# Nanobody mutants against the Fe2+/Zn2+ uptake regulation protein

Target, the Fe2+/Zn2+ uptake regulation protein: MWNVDEVLEKLKAKGYKLTSQRRAIIERLCGRKDHPTAEQLYNELKKDYPTISFATIYSTVQLLAELGYLQILTIDDKKSHFDPTPDMHAHFLCQGCGKLEDIEIIPEEAEKLKSLCAHRARIIEVFIYGLCPECDKG

Starting nanobody binder, numbered sequentially along its chain: QVKLEESGGGLVQAGGSLRLSCAASGSISGIDIMGWFRQAPGKEREFVADILLELNRAYYADSVKGRFTIYRDNYKNTVYLQMNSLKPEDTAVYYCNAIDEDEGEEYWGQGTQVTVSS

Modelled complex:
Amino acid sequence: MWNVDEVLEKLKAKGYKLTSQRRAIIERLCGRKDHPTAEQLYNELKKDYPTISFATIYSTVQLLAELGYLQILTIDDKKSHFDPTPDMHAHFLCQGCGKLEDIEIIPEEAEKLKSLCAHRARIIEVFIYGLCPECDKG
Amino acid sequence: QVKLEESGGGLVQAGGSLRLSCAASGSISGIDIMGWFRQAPGKEREFVADILLELNRAYYADSVKGRFTIYRDNYKNTVYLQMNSLKPEDTAVYYCNAIDEDEGEEYWGQGTQVTVSS
């Protein structure tokens, strides 16, 4: 889980305006495991921050991704999902209901994945597509 | 006080293009974000695109990426939405939106109708 104040200081150092809206976005993302979309964040934050905007959400998410605090997932070709989990893991997408779930990659597996590439990998993404137990029952 | 005036809506066949304009006037120096939302009959107002003015960075709803382009005219305090490859599902009233984040103020235009026939 990130230190929110440290993240805000890094954003300020890059010249970004620190508003209550950007702090709220960062706080709402911290520790999330449900892979929120921009629409989910917008709807959650609109209640307390009536002027929350998609530009502020996307700009904040993109900056978090550039700083390594967040991964923008492209596993769902219809919507971007945000994953603030820093450790390497896999993602499962149920093609029946759209469920998006984290799958653990243990350290031994992670090292084997890194060893497949002769170059220094910055990002490794593992996407698994299929049916969850509920959708597989027919 | 900020006033937003939209223009450029109309009727167009599927596959066609339109350009919407939103001119901002009044106390505009504090506006941080300008953008577009749309609302089809019986549906909730949805985000289309916006632009963070200080960084001149545009952001889009996934449903319009690659087809729509938002951009500003620094000279006229005007934001445009270029809509290409229009589909019947793009039919909606399009609303211009402006936000002053520091003051917590949000402004809306009256809306302009876009109708895409099949």

All structures and effects on binding here are computed predictions, not measurements.

## 1. Position 33

The binder's Ile33, in CDR1, rests against the target's Ser53 and Ala55. With leucine in place of Ile33, is the mutant predicted to bind better than the starting design?

No, it is predicted to be worse, and no reliable pose emerges. The side chains are isomers, so shape probably matters: isoleucine branches closer to the backbone.

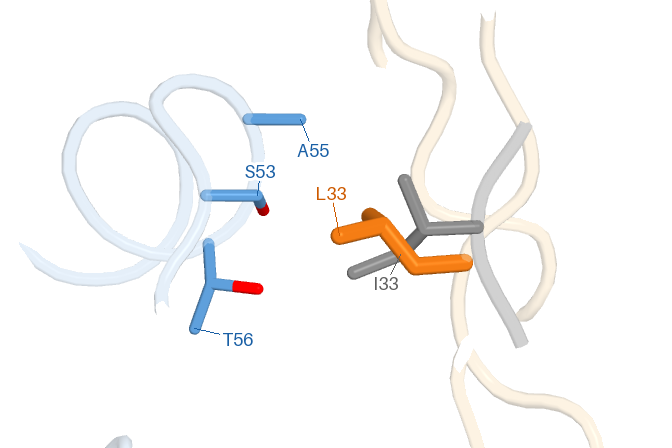
Leucine (orange) in place of Ile33 (gray), with target residues Ser53, Ala55 and Thr56 (blue). The close-ups each come from a single predicted structure, whose polar contacts are dashed; some don't hold up in repeat predictions, and the text doesn't count them.

## 2. Position 99

In CDR3, Ile99 lies against the target's Thr51 and Ser53. Is complex formation favoured or disfavoured by serine in place of Ile99?

Disfavoured, by prediction, with the binder's placement left uncertain. A small polar side chain probably cannot cover this target loop as isoleucine does.

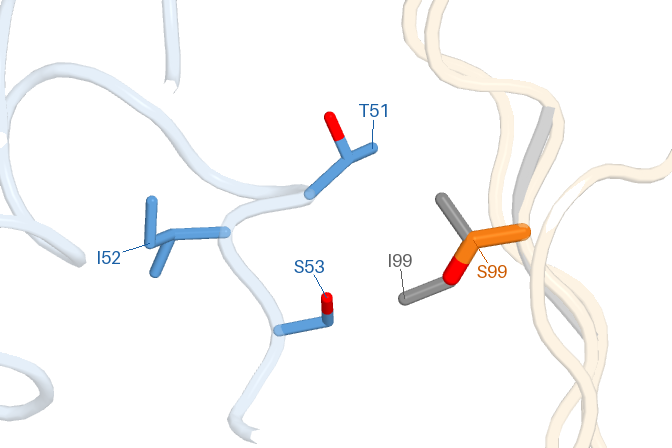
Serine in place of Ile99, overlaid on the earlier pose, with target Thr51, Ile52 and Ser53.

## 3. Position 105

CDR3's Glu105 only grazes the target's Thr51. Would leucine in place of Glu105 hurt the binder's grip?

No, predicted binding holds about steady. Leucine also just grazes Thr51, so there seems little to gain from hydrophobicity here.

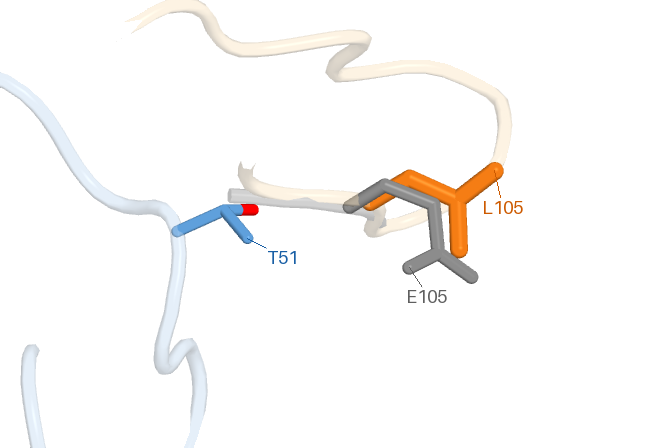
Leucine in place of Glu105, beside target Thr51.

## 4. Position 104

Gly104, also in CDR3, makes marginal contact with the target's Thr51. How does glutamate in place of Gly104 look for binding?

Promising: predicted binding improves, and this mutant becomes the incumbent, the best design so far. Glu104 hydrogen-bonds to the target's Ser20, while the binder's Leu52 gains contact with target Ala55. The gain may come from a carboxylate reaching a polar partner that glycine cannot.

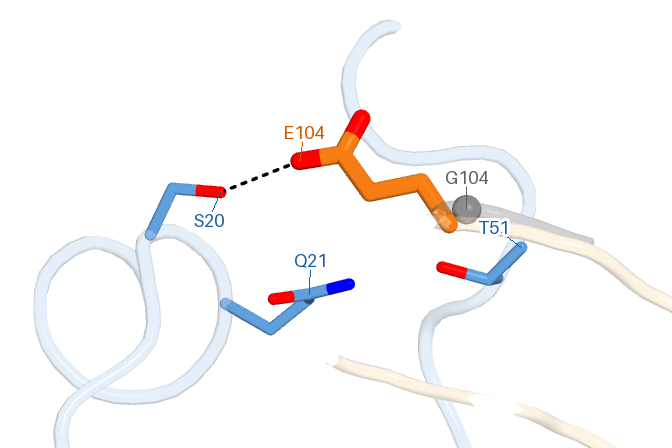
Glutamate in place of Gly104, with target Ser20, Gln21 and Thr51.

## 5. Position 28

Ile28, in CDR1, has no lasting contact with the target. Rank threonine in place of Ile28 against the incumbent: which binds more strongly?

Neither; the predictions look equivalent, and the incumbent stays. Thr28 makes no lasting contact either. Elsewhere, the binder's Asp62 meets target Lys78, without evident benefit.

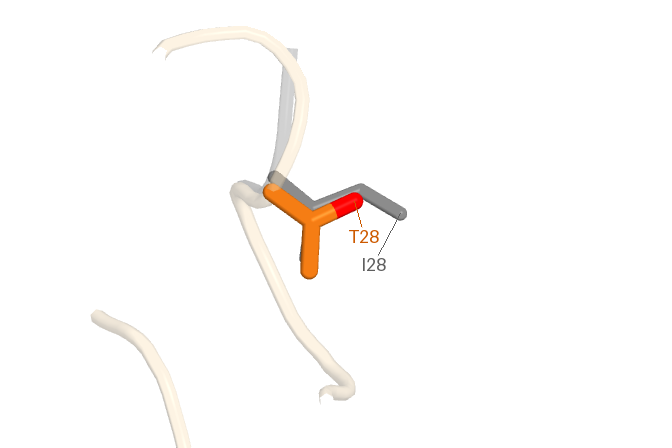
Threonine in place of Ile28, with no target residue near enough to show.

## 6. Positions 32, 33 and 105

The binder's Asp32 forms a salt bridge with target Lys17, Ile33 touches Ser53, and Glu105 grazes Thr51. With glutamate in place of Asp32, methionine in place of Ile33 and proline in place of Glu105, is the mutant predicted to bind better?

No, it is predicted to be far worse and lacks a dependable pose. Longer CDR1 side chains may fit poorly, or proline may distort CDR3; their effects cannot be separated.

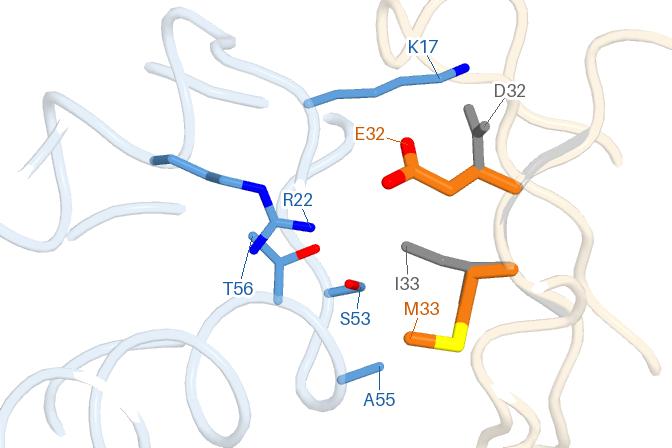
Methionine in place of Ile33 and glutamate in place of Asp32, overlaid on the earlier pose near target Lys17, Ser53 and Ala55.

## 7. Positions 33, 52 and 102

The binder's Ile33 touches target Ser53, Leu52 in CDR2 touches Ala55, and Asp102 in CDR3 forms a salt bridge with Lys17. Is complex formation favoured or disfavoured by valine in place of Ile33, tyrosine in place of Leu52 and glutamate in place of Asp102?

Favoured, by prediction, and all three replacements enter the incumbent. Val33 meets Ser53 and Ala55, Tyr52 spreads over Ala55, Thr56 and Ser59, and Glu102 touches Lys17 without the salt bridge.

The binder's Arg57 now reaches target Ser59, Gln62 and Glu66, while its Phe37 leaves target Tyr42 and its Tyr59 leaves target Ala55 and Ser59. Tyrosine's broader coverage of the helix may help, as may valine's isoleucine-like branching, but no replacement can be credited alone.

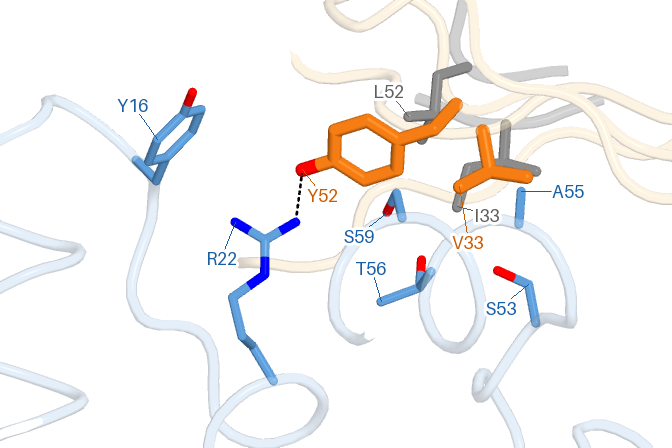
Tyrosine in place of Leu52 and valine in place of Ile33, with target Ser53, Ala55, Thr56 and Ser59.

## 8. Position 50

Asp50, in CDR2, sits against the target's Phe54 and Ala55 and hydrogen-bonds to their backbone. Would tryptophan in place of Asp50 hurt the binder's grip?

Yes, predicted binding weakens greatly, and no credible pose is found. These target residues begin a helix, where exposed backbone NH groups suit a carboxylate. Tryptophan probably forfeits that pairing and adds awkward bulk.

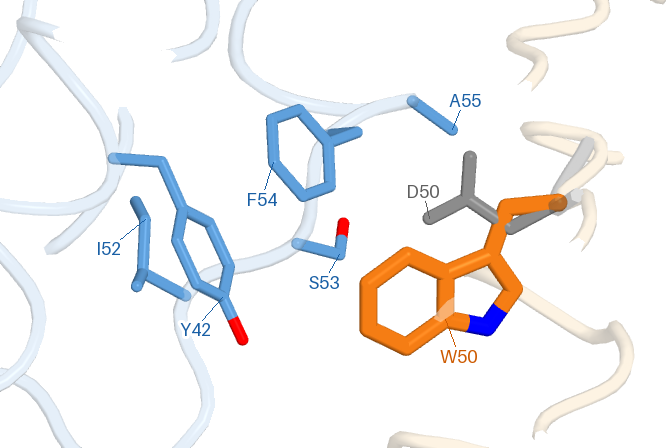
Tryptophan in place of Asp50, overlaid on the earlier pose near target Ser53, Phe54 and Ala55.

## 9. Position 54

CDR2's Glu54 has no persistent target contact. How does serine in place of Glu54 look for binding?

Unremarkable, with predicted binding about unchanged, so glutamate stays. Serine finds no partner either, suggesting that this side chain contributes little.

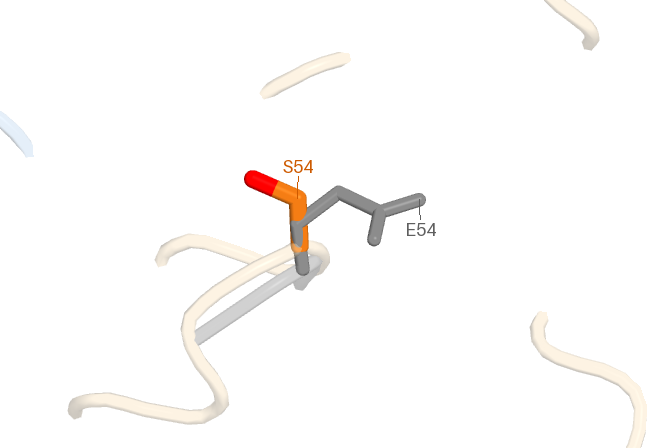
Serine in place of Glu54, with no target residue in range.

## 10. Position 57

Arg57, in CDR2, touches the target's Ser59, hydrogen-bonds to Gln62 and forms a salt bridge with Glu66. Rank serine in place of Arg57 against the incumbent: which binds more strongly?

The mutant is predicted to be stronger and becomes the incumbent. Ser57 gives up the salt bridge but keeps the Ser59 contact and Gln62 hydrogen bond, and the binder's Leu55 gains target Leu63. Perhaps the shorter side chain lets CDR2 settle better against the helix.

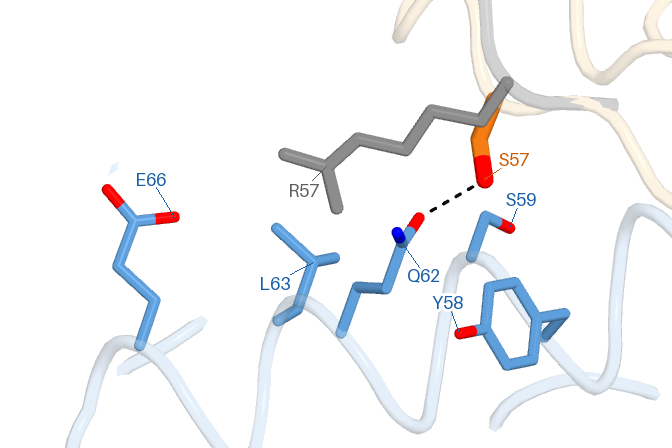
Serine in place of Arg57, with target Ser59, Gln62, Leu63 and Glu66.

## 11. Position 51

Ile51, in CDR2, only brushes the target's Ala55. With proline in place of Ile51, is the mutant predicted to bind better?

No, it is predicted to be far worse. Pro51 still brushes Ala55, but the binder's Asp50 no longer nestles against target Phe54, nor its Ser57 against target Ser59. Proline, rigid and lacking a backbone NH, probably distorts the strand that positions these residues.

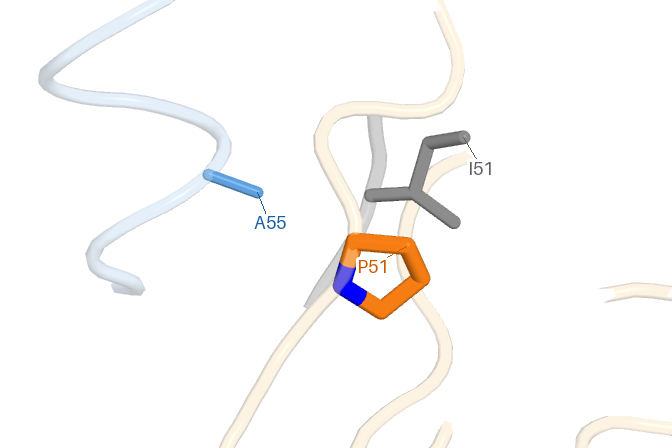
Proline in place of Ile51, beside target Ala55.

## 12. Position 30

CDR1's Gly30 lightly touches the target's Lys17. Is complex formation favoured or disfavoured by serine in place of Gly30?

Neither; the prediction is much the same, and glycine stays. Ser30 has no stable target contact. The binder's Tyr52 loses a hydrogen bond to target Arg22, which therefore seems dispensable.

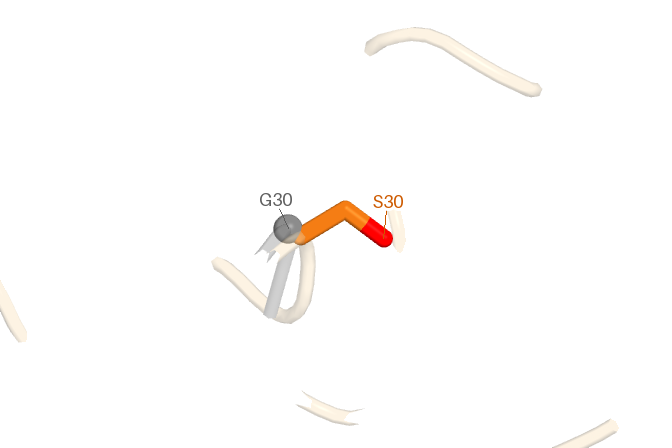
Serine in place of Gly30, with no target residue close enough to draw.

## 13. Positions 50, 52 and 57

In CDR2, Asp50 holds the backbone of target Phe54 and Ala55, Tyr52 covers Ala55, Thr56 and Ser59 and bonds to Arg22, and Ser57 meets Ser59 and Gln62. Would tryptophan in place of Asp50, glutamine in place of Tyr52 and tyrosine in place of Ser57 hurt the grip?

Yes, predicted binding is far weaker, with no trustworthy pose. Trp50 is very damaging by itself, so this says little about the other replacements, except that they do not rescue it.

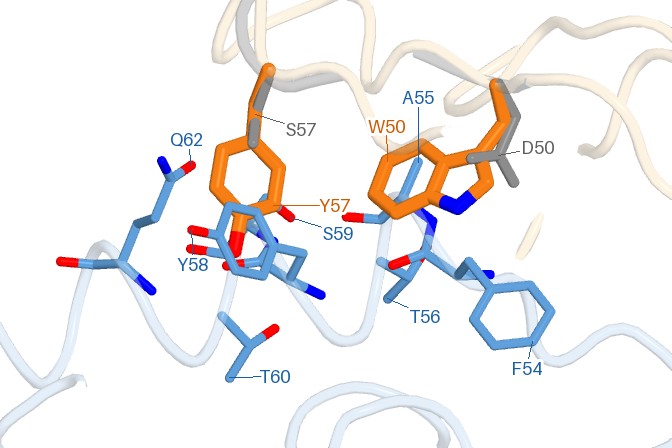
Tryptophan in place of Asp50 and tyrosine in place of Ser57, overlaid on the earlier pose near target Phe54, Ala55, Ser59 and Gln62.

## 14. Position 50

The incumbent's Asp50 hydrogen-bonds to the backbone of target Phe54 and Ala55. How does threonine in place of Asp50 look for binding?

Poor; predicted binding deteriorates sharply. The binder adopts a different pose, in which Thr50 has no lasting target contact. Since small threonine and large tryptophan both fare badly, the missing carboxylate is a likelier explanation than bulk alone.

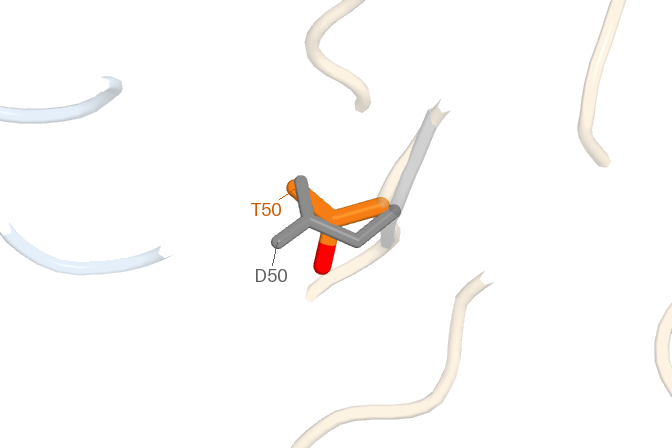
Threonine in place of Asp50, with the old binder overlaid on the new pose and no target residue in range.

## 15. Positions 30, 55 and 101

The binder's Gly30 skims target Lys17, and Leu55 lies against Tyr16 and Leu63. CDR3's Glu101 touches Thr19 and hydrogen-bonds to Thr56 and, through backbone, to Gln21. Rank tyrosine in place of Gly30, tryptophan in place of Leu55 and threonine in place of Glu101, together, against the incumbent: which binds more strongly?

The incumbent, by a wide predicted margin; the mutant cannot be placed reliably. Threonine may fall short of glutamate's partners, or the aromatic rings may crowd the interface, but the cause is not isolated.

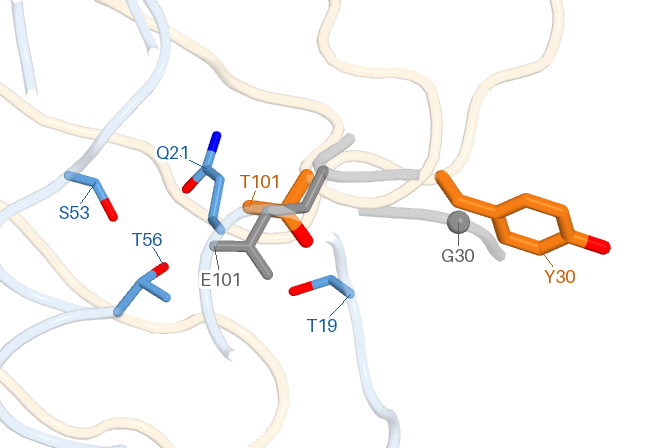
Threonine in place of Glu101 and tyrosine in place of Gly30, with target Thr19, Gln21, Ser53 and Thr56.

## 16. Position 106

CDR3's Glu106 scarcely reaches the target's Thr51. With lysine in place of Glu106, is the mutant predicted to bind better?

No, it is predicted to be comparable, so the incumbent stays. Lys106 lies against Thr51 and hydrogen-bonds to the backbone of target Pro50. These contacts do not explain the lack of gain.

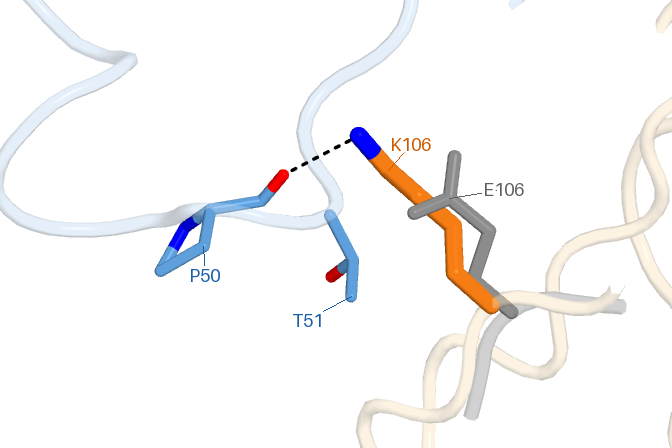
Lysine in place of Glu106, with target Pro50 and Thr51.

## What this target wants

The best design overall is mutant 10: QVKLEESGGGLVQAGGSLRLSCAASGSISGIDVMGWFRQAPGKEREFVADIYLELNSAYYADSVKGRFTIYRDNYKNTVYLQMNSLKPEDTAVYYCNAIDEEEEEEYWGQGTQVTVSS

It carries Val33, Tyr52, Ser57, Glu102 and Glu104. It is predicted to bind far better than the starting design, with moderate confidence in its interface, although Glu102 and Glu104 are not among its steady contacts.

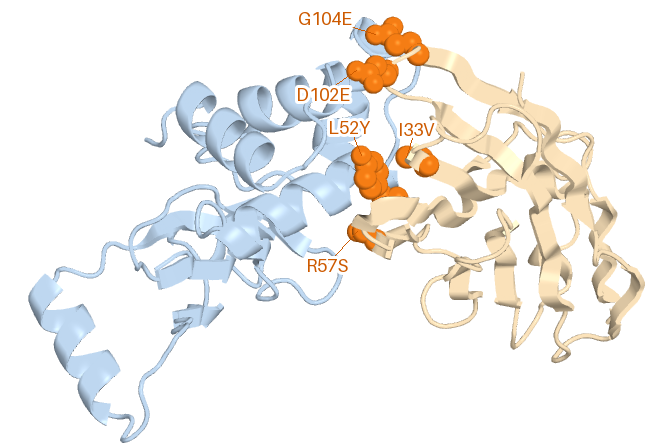
The final complex, with the target pale blue, the binder pale orange and side chains that differ from the start as orange spheres.

The predictions favour a binder centred on the target helix beginning at Phe54. The clearest preference is aspartate at binder position 50, against the backbone of Phe54 and Ala55. Around it they favour a branched hydrophobic residue at 33 (valine or isoleucine rather than leucine), isoleucine at 99 against target Thr51, and small, polar serine at 57 facing target Gln62. Tyrosine at 52 covers the helix, though its benefit is not isolated.

The model also suggests keeping the binder's aromatic Phe47 and Tyr59 on target Phe54, hydrophobic Leu55 between Tyr16 and Leu63, and acidic Asp32 and Glu101 facing Lys17 and Thr56, though none is tested alone. Glutamate is favoured over glycine at 104.

The single replacements at binder positions 28, 30, 54, 105 and 106 make little predicted difference. What the predictions warn against is removing the carboxylate at 50, putting proline at 51, or shrinking 99 to serine.